The target was a SAP domain-containing protein from Negativicutes, or possibly one domain of it. The binding site comprised a lysine-rich loop and parts of the helices on either side, and the binder was an antibody Fv.

Target sequence: MIIKEIRKFANEKGIVLPKKATKEVLIHTIQVAEGNNSCYATKKICYDHSCLWHEDCRKTFKNKKSHE

Starting design: VH: QVQLQQSGGGLVQPGGSMKIFCAASGFMSGLKVMDWVRQSPEKGLEWVAEIEKDGDDFETYYAESVKGRFTITRDDSKSRMSLQMNSLRAEDTGIYYCSGDEGDDEYWGQGTTVTVSS VL: DIQLTQTPLSLPVSLGDQASISCRSSQSVFEYNGEAYLHWYLQKPGQSPKLLIYKNTNLASGVPDRFSGSGSGTDFTLKISSVEAEDLGVYFCSQLGSTITFGGGTKLEIK

Predicted complex (target, then binder):
Amino acid sequence: MIIKEIRKFANEKGIVLPKKATKEVLIHTIQVAEGNNSCYATKKICYDHSCLWHEDCRKTFKNKKSHE
Amino acid sequence: QVQLQQSGGGLVQPGGSMKIFCAASGFMSGLKVMDWVRQSPEKGLEWVAEIEKDGDDFETYYAESVKGRFTITRDDSKSRMSLQMNSLRAEDTGIYYCSGDEGDDEYWGQGTTVTVSS
Amino acid sequence: DIQLTQTPLSLPVSLGDQASISCRSSQSVFEYNGEAYLHWYLQKPGQSPKLLIYKNTNLASGVPDRFSGSGSGTDFTLKISSVEAEDLGVYFCSQLGSTITFGGGTKLEIK
Repeated sequence: MIIKEIRKFANEKGIVLPKKATKEVLIHTIQVAEGNNSCYATKKICYDHSCLWHEDCRKTFKNKKSHE
Repeated sequence: QVQLQQSGGGLVQPGGSMKIFCAASGFMSGLKVMDWVRQSPEKGLEWVAEIEKDGDDFETYYAESVKGRFTITRDDSKSRMSLQMNSLRAEDTGIYYCSGDEGDDEYWGQGTTVTVSS
Repeated sequence: DIQLTQTPLSLPVSLGDQASISCRSSQSVFEYNGEAYLHWYLQKPGQSPKLLIYKNTNLASGVPDRFSGSGSGTDFTLKISSVEAEDLGVYFCSQLGSTITFGGGTKLEIK
């Protein structure tokens, strides 16, 4: 899901999103506003295939810079 | 390190058009977000427009006061951002700054003056 | 839009003084993970604004630790523990909610 679609989704639900924020901040803000767990891109493996963010969550998690 | 160099500007009559430019030294493609901010004695600092990288595309946002009249564009292959300003009004007069955001760093151009006067 | 009101408009100081600049917003500033999306800028005469503090409390690169930001909700403060000549100019607060807005500025100048 691209940032344009994320901002459109939030706008349709009356959720205020900040300028100059990462995708993770935007999605966590939406998850919290809807009363959900702010778990986007925090886990290596997620089995909740009904989650709106499922595919993008896995991609973002893999792309995060990590250091051992 | 990115340096932003601005060009364009000057005097224009109300209802006229003008295009201003912001050129980057170094990798403009590393700037996730770029903005235009203007400054005048009457209104101080005022956000004008933003262009945000979204995958291979750019998303644009405008202040209500300029929506429909101004167009922000960005061409990373030319290391250049521009602002096309149409239907100019006296209240658009000011110093226009471009800025760019690269993670923890924020870069600003030197400013260019746009004067809308009959 | 969120209006930002800065006080004082002008702050005359002697070098070495402590300085304190207030920024008050018309609505609560957006907050994520305990960080308010409020920035501070310094504009020196004849120059463009320069980022000093981002998200209320974080010093931008190269900014000395005599600068600090604090506050939450609608009330924010920039402090300079010991003013140096290079600190003179106009200070602006800015908030990054659904729109970006700026305070009117506070001029830090020599008595």

All structures and outcomes described here were predicted by computation, and none was measured. Binder residues carry the prefix H: (heavy chain) or L: (light chain), target residues carry none, and numbering is sequential along each chain. Each trial modified the best design so far, called the parent.

## Trial 1: H:D54->L

In CDR-H2, H:D54 lay against I2 and I3 and hydrogen-bonded to the backbone of I3 and K4. The H:D54->L variant was predicted to engage the target less strongly than the parent did. Leucine could not be placed reliably, but its side chain cannot form hydrogen bonds, which may explain the loss.

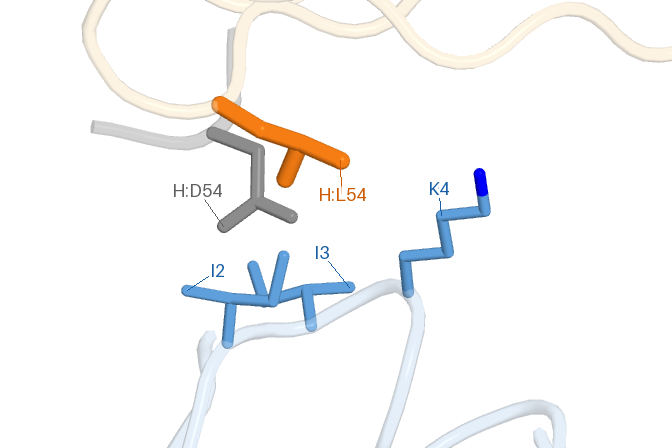
H:D54->L beside I2, I3 and K4, with the old side chain gray, the new one orange and target residues blue. Throughout, dashed lines are the polar contacts of just the one model drawn; the text goes by what most predictions agree on, which may be fewer bonds.

## Trial 2: L:F30->Q

L:F30->Q replaced a CDR-L1 ring that rested on P18 and T29. Binding was expected to decrease. The new contacts were uncertain, although a polar amide probably suits the nonpolar proline ring less well.

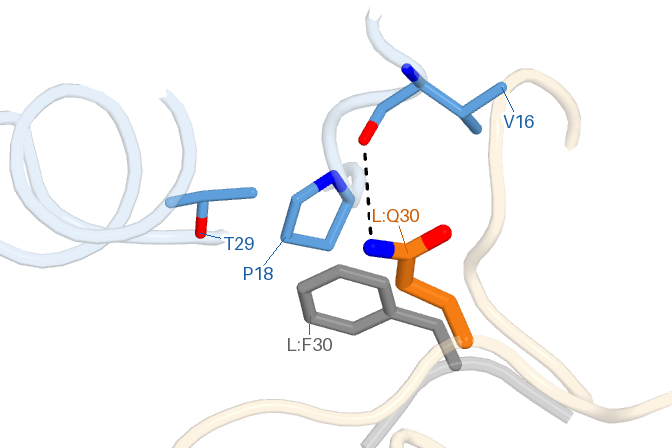
L:F30->Q with target V16, P18 and T29.

## Trial 3: L:S98->G

In CDR-L3, L:S98 hydrogen-bonded through its backbone to K19. Introducing L:S98->G improved predicted binding, and the edit was carried forward. L:G98 formed a backbone-to-backbone hydrogen bond with L17, and L:L96 replaced L:G97 as the partner of the K19 backbone, while H:D54 lost its bond to K4. Removing the serine may have let the loop settle more favorably.

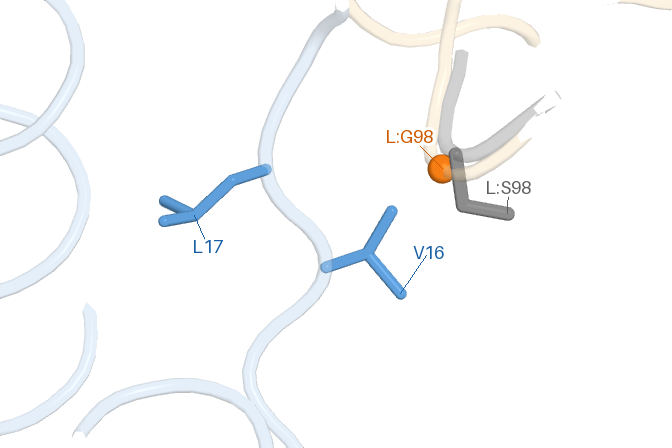
L:S98->G with target V16 and L17.

## Trial 4: L:I100->G

L:I100->G removed a CDR-L3 side chain that leaned on K19. Under this edit, computed affinity moved downward. No dependable pose emerged, but glycine presumably left the lysine's hydrocarbon stem without support.

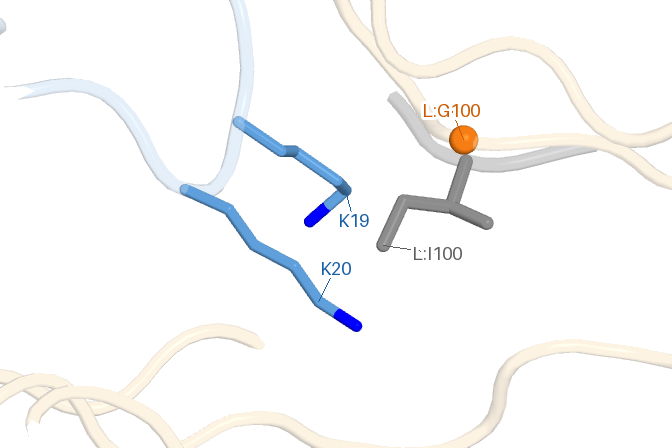
L:I100->G with target K19 and K20.

## Trial 5: H:D54->F

H:D54->F replaced the aspartate that still touched I2 and I3 and bonded to the I3 backbone. The predicted change in binding was a decrease. The ring's position was unresolved, but the parallel with leucine suggested that hydrophobic bulk could not substitute for the hydrogen bond.

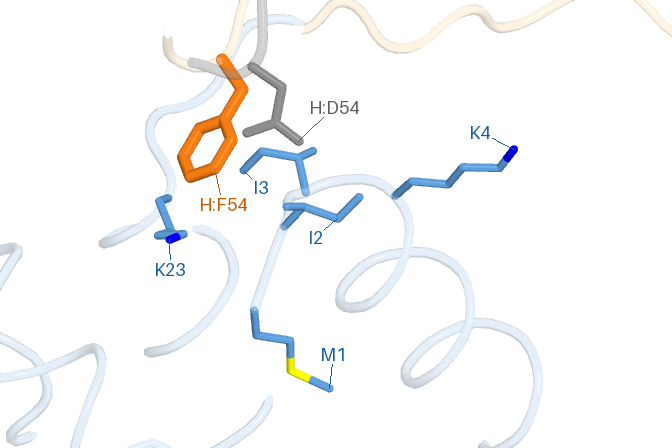
H:D54->F with target I2, I3 and K4.

## Trial 6: L:F30->R and L:G98->N

L:F30->R altered the contact with P18 and T29, and L:G98->N the residue paired with the L17 backbone. The variant was modelled as engaging the target far less strongly than the parent did. Neither new residue could be located with confidence. Loss of the phenyl ring may have contributed, as in trial 2, but the two effects could not be separated.

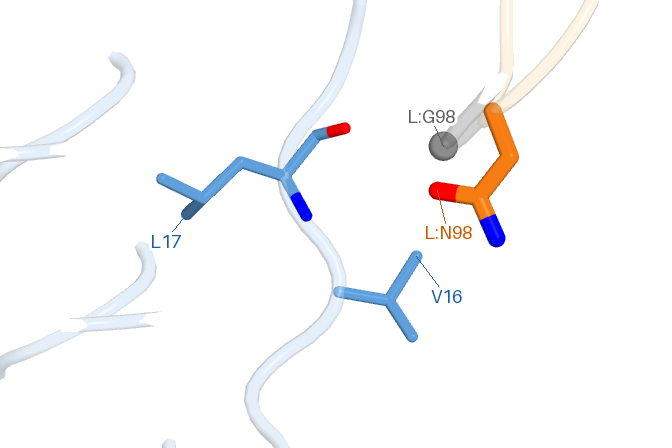
L:G98->N with target V16 and L17.

## Trial 7: H:V33->Y

H:V33->Y enlarged a CDR-H1 residue in contact with K20. Binding was expected to increase, and this variant became the parent. Tyrosine kept the K20 contact and hydrogen-bonded to the A21 backbone. Elsewhere, H:E50 met K20, H:Y61 gained a bond to R7 and contact with K19, and H:E52 left I3. The longer, hydroxyl-tipped side chain probably helped by combining packing with a polar bond.

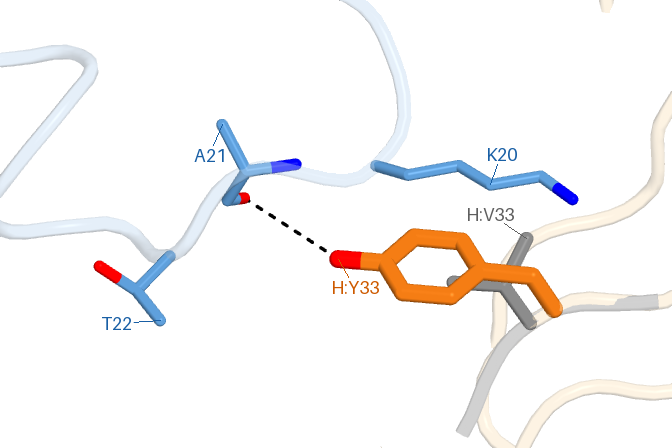
H:V33->Y with target K20, A21 and T22.

## Trial 8: H:E59->F

In CDR-H2, H:E59 lay against K4. Introducing H:E59->F brought a decline in predicted binding. Phenylalanine touched I2, I3 and K4, but a salt bridge that the parent made between H:D101 and K20 disappeared. The broader packing apparently did not repay that loss or the removal of negative charge near K4.

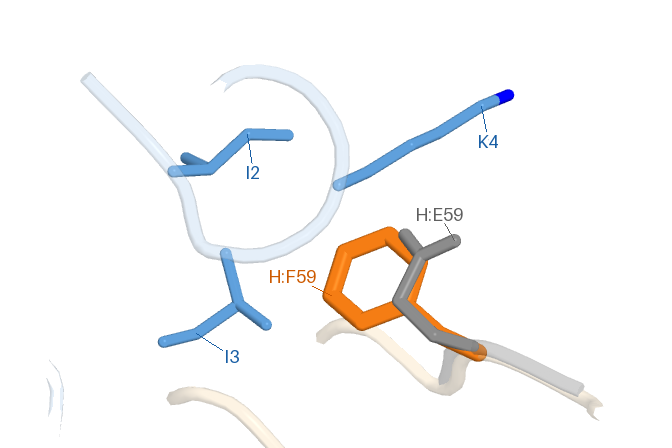
H:E59->F with target I2, I3 and K4.

## Trial 9: H:E50->D and L:I100->V

H:E50->D and L:I100->V shortened side chains that contacted K20 and K19, respectively. Under these edits, computed affinity moved sharply downward. H:D50 formed a salt bridge with K19, which L:V100 still touched, and H:E52 regained I3. However, H:Y61 lost its R7 bond and K19 contact, and H:D101 its bridge to K20. These conservative edits may have disturbed the network around the lysines, though neither was tested alone.

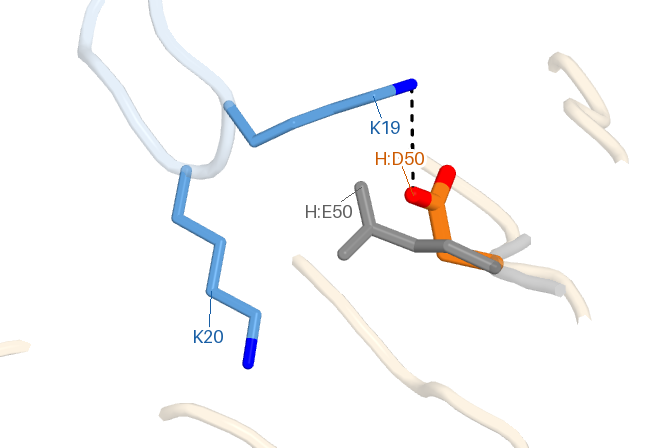
H:E50->D with target K19 and K20.

## Trial 10: L:Y32->R

In CDR-L1, L:Y32 covered V25 and H28 and hydrogen-bonded to the latter. For L:Y32->R, the prediction was a decrease in binding. Arginine reached both residues but made no such bond, suggesting that contact alone was insufficient.

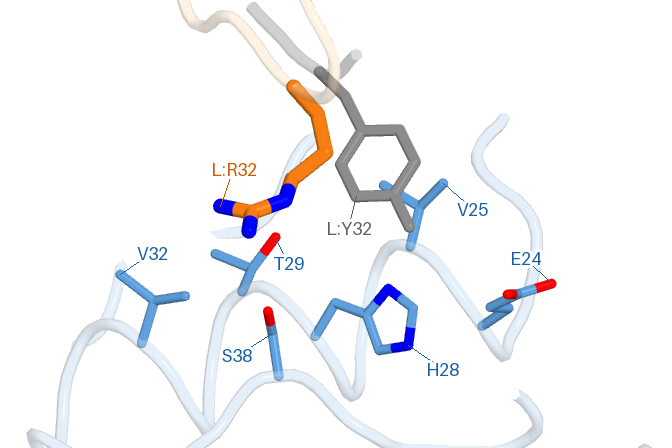
L:Y32->R with target E24, V25, H28 and T29.

## Trial 11: H:G30->S

H:G30, in CDR-H1, had no persistent contact with the target. The H:G30->S variant was predicted to bind about as strongly as the parent did, and was not retained. Serine likewise found no steady partner. The bridge from H:D101 to K20 was lost, so its absence alone may not explain the earlier declines.

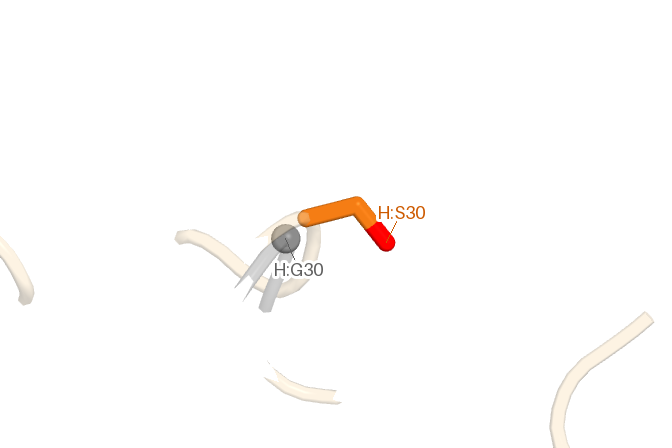
H:G30->S, with no target residue near enough to draw.

## Trial 12: L:Y32->H

L:Y32->H exchanged the ring that lay on V25 and H28 and bonded to H28. Binding was expected to stay roughly level, and the parent was kept. Histidine gave up packing against H28 but preserved the hydrogen bond and the V25 contact, which apparently sufficed.

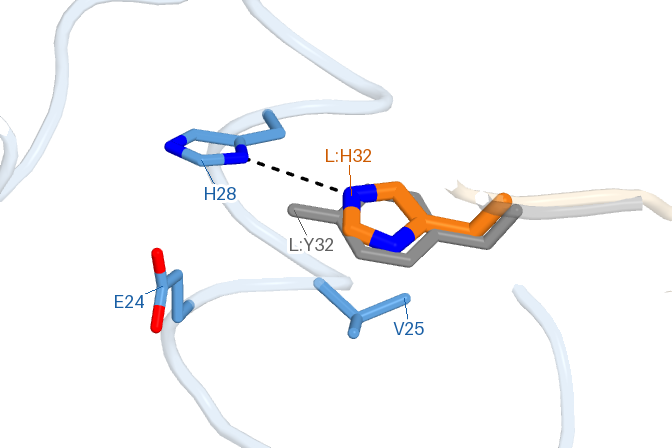
L:Y32->H with target E24, V25 and H28.

## Trial 13: L:G98->E

The backbone of L:G98 now bonded to both L17 and K19. Introducing L:G98->E produced no clear shift in predicted binding, so glycine stayed. Glutamate kept only the K19 bond, and L:G97 took back the K19 backbone pairing from L:L96. Because this resembled the serine arrangement, these bonds did not fully explain the gain in trial 3.

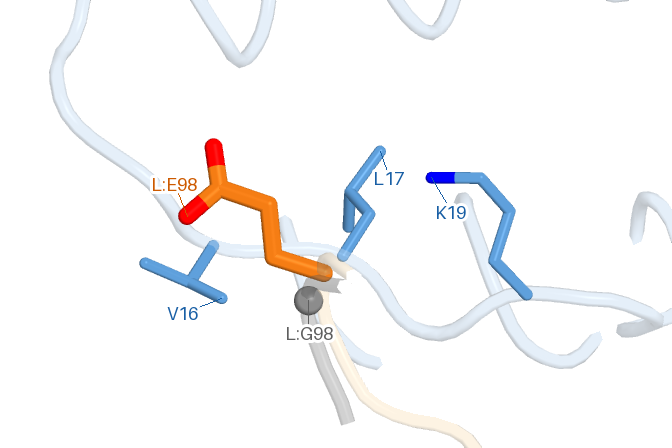
L:G98->E with target V16, L17 and K19.

## Trial 14: H:D54->S and L:Y37->R

H:D54->S shortened the residue bonded to the I3 backbone, while L:Y37->R replaced a CDR-L1 ring resting on P18. Under the pair, modelled affinity moved downward. Serine only grazed I3, whereas arginine bonded to the backbone of K19 and K20 and touched A21. L:L96 lost its hold on K19, ceding the backbone bond to L:G97, and the H:D101 bridge broke. A cost from removing H:D54 would fit earlier trials, but neither edit was isolated.

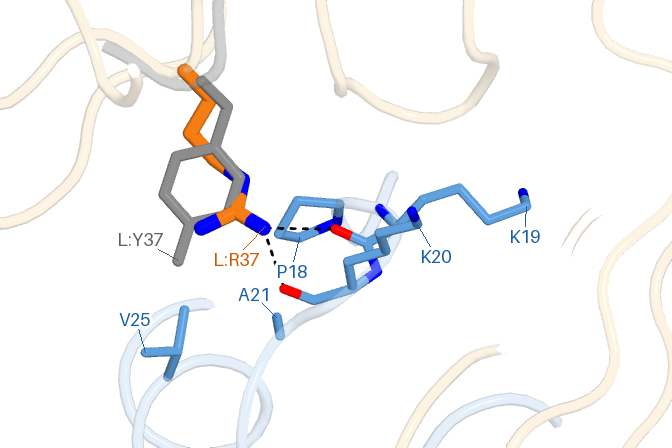
L:Y37->R with target P18, K19, K20 and A21.

## Trial 15: L:L38->F and L:G97->Y

L:L38->F changed a CDR-L1 residue without lasting target contact, and L:G97->Y a CDR-L3 residue that merely brushed P18. The predicted change in binding was an increase, and both edits were adopted. L:Y97 lay against V16 and L17, while L:F38 made no steady contact. Covering these nonpolar residues plausibly helped, although an indirect contribution from L:F38 could not be excluded.

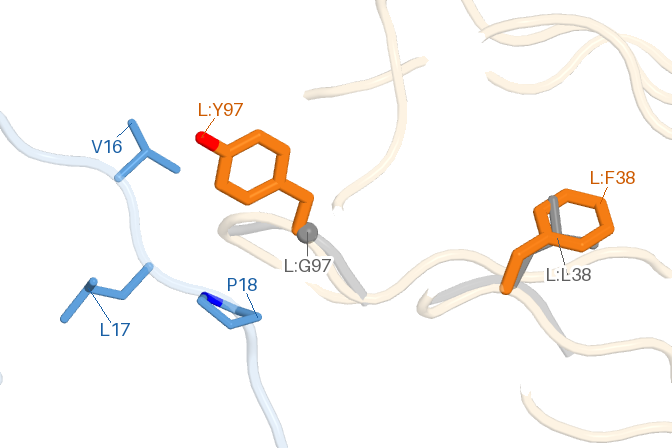
L:G97->Y and L:L38->F with target V16, L17 and P18.

## Trial 16: H:L31->F

H:L31, in CDR-H1, lacked a stable partner on the target. The H:L31->F variant was computed to engage the target about as strongly as the parent did, and was set aside. Phenylalanine also found no partner, consistent with a position outside the interface.

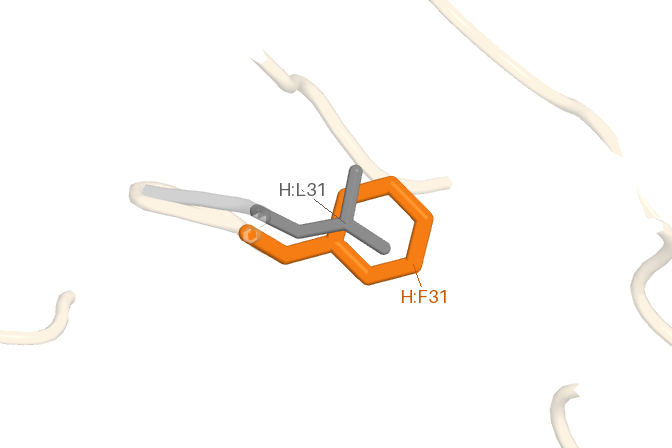
H:L31->F, with no target residue near enough to draw.

## Trial 17: L:Y32->L

L:Y32->L put an aliphatic side chain where tyrosine contacted V25 and H28 and bonded to H28. Binding was expected to decrease relative to the parent. Leucine touched only V25. Together with arginine and histidine, it suggested a preference for a ring able to hydrogen-bond to H28.

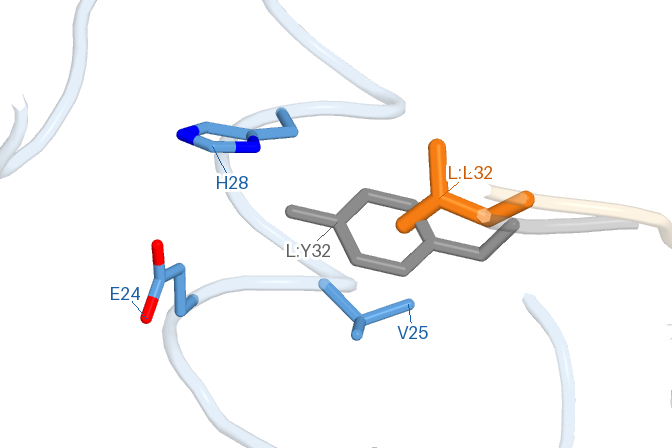
L:Y32->L with target E24, V25 and H28.

## The resulting design and the target's preferences

The best design came from trial 15 and carried H:V33->Y, L:L38->F, L:G97->Y and L:S98->G. Its predicted binding was far better than that of the starting design, and its interface was modelled with moderate confidence.

Final design: VH: QVQLQQSGGGLVQPGGSMKIFCAASGFMSGLKYMDWVRQSPEKGLEWVAEIEKDGDDFETYYAESVKGRFTITRDDSKSRMSLQMNSLRAEDTGIYYCSGDEGDDEYWGQGTTVTVSS VL: DIQLTQTPLSLPVSLGDQASISCRSSQSVFEYNGEAYFHWYLQKPGQSPKLLIYKNTNLASGVPDRFSGSGSGTDFTLKISSVEAEDLGVYFCSQLYGTITFGGGTKLEIK

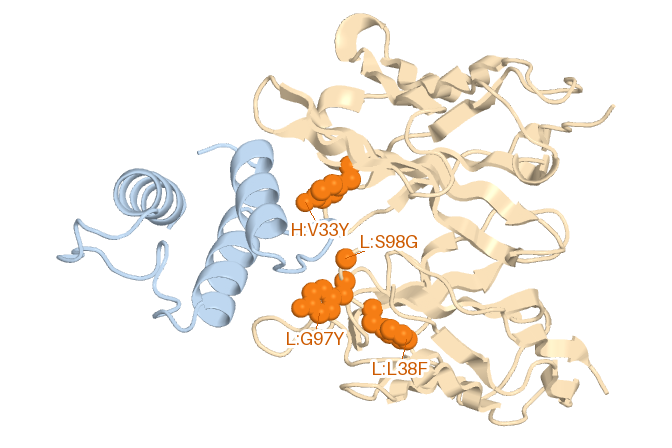
The final complex, with the target pale blue, the binder pale orange and side chains that differ from the start as orange spheres.

The predictions favored a binder that surrounded the target loop from V16 to A21. Acidic H:D35, H:E50 and H:D101 met K20, alongside H:Y33, which also reached the A21 backbone. Aromatic and aliphatic side chains at H:W47, H:Y61, L:L96 and L:I100 enclosed K19. Rings at L:F30 and L:Y37 covered P18, and L:Y97, tested only with L:F38, covered V16 and L17. At L:98, glycine or glutamate was preferred to serine. On the flanking helices, the predictions favored aspartate at H:54 for the I3 backbone, glutamate at H:59 beside K4, and tyrosine or histidine at L:32 for H28.

They argued against large hydrophobic residues at H:54 and H:59, glutamine at L:30, glycine at L:100, arginine or leucine at L:32, and shortening H:E50 and L:I100 together. Added aromatic bulk accompanied better predicted binding only where it met the target loop.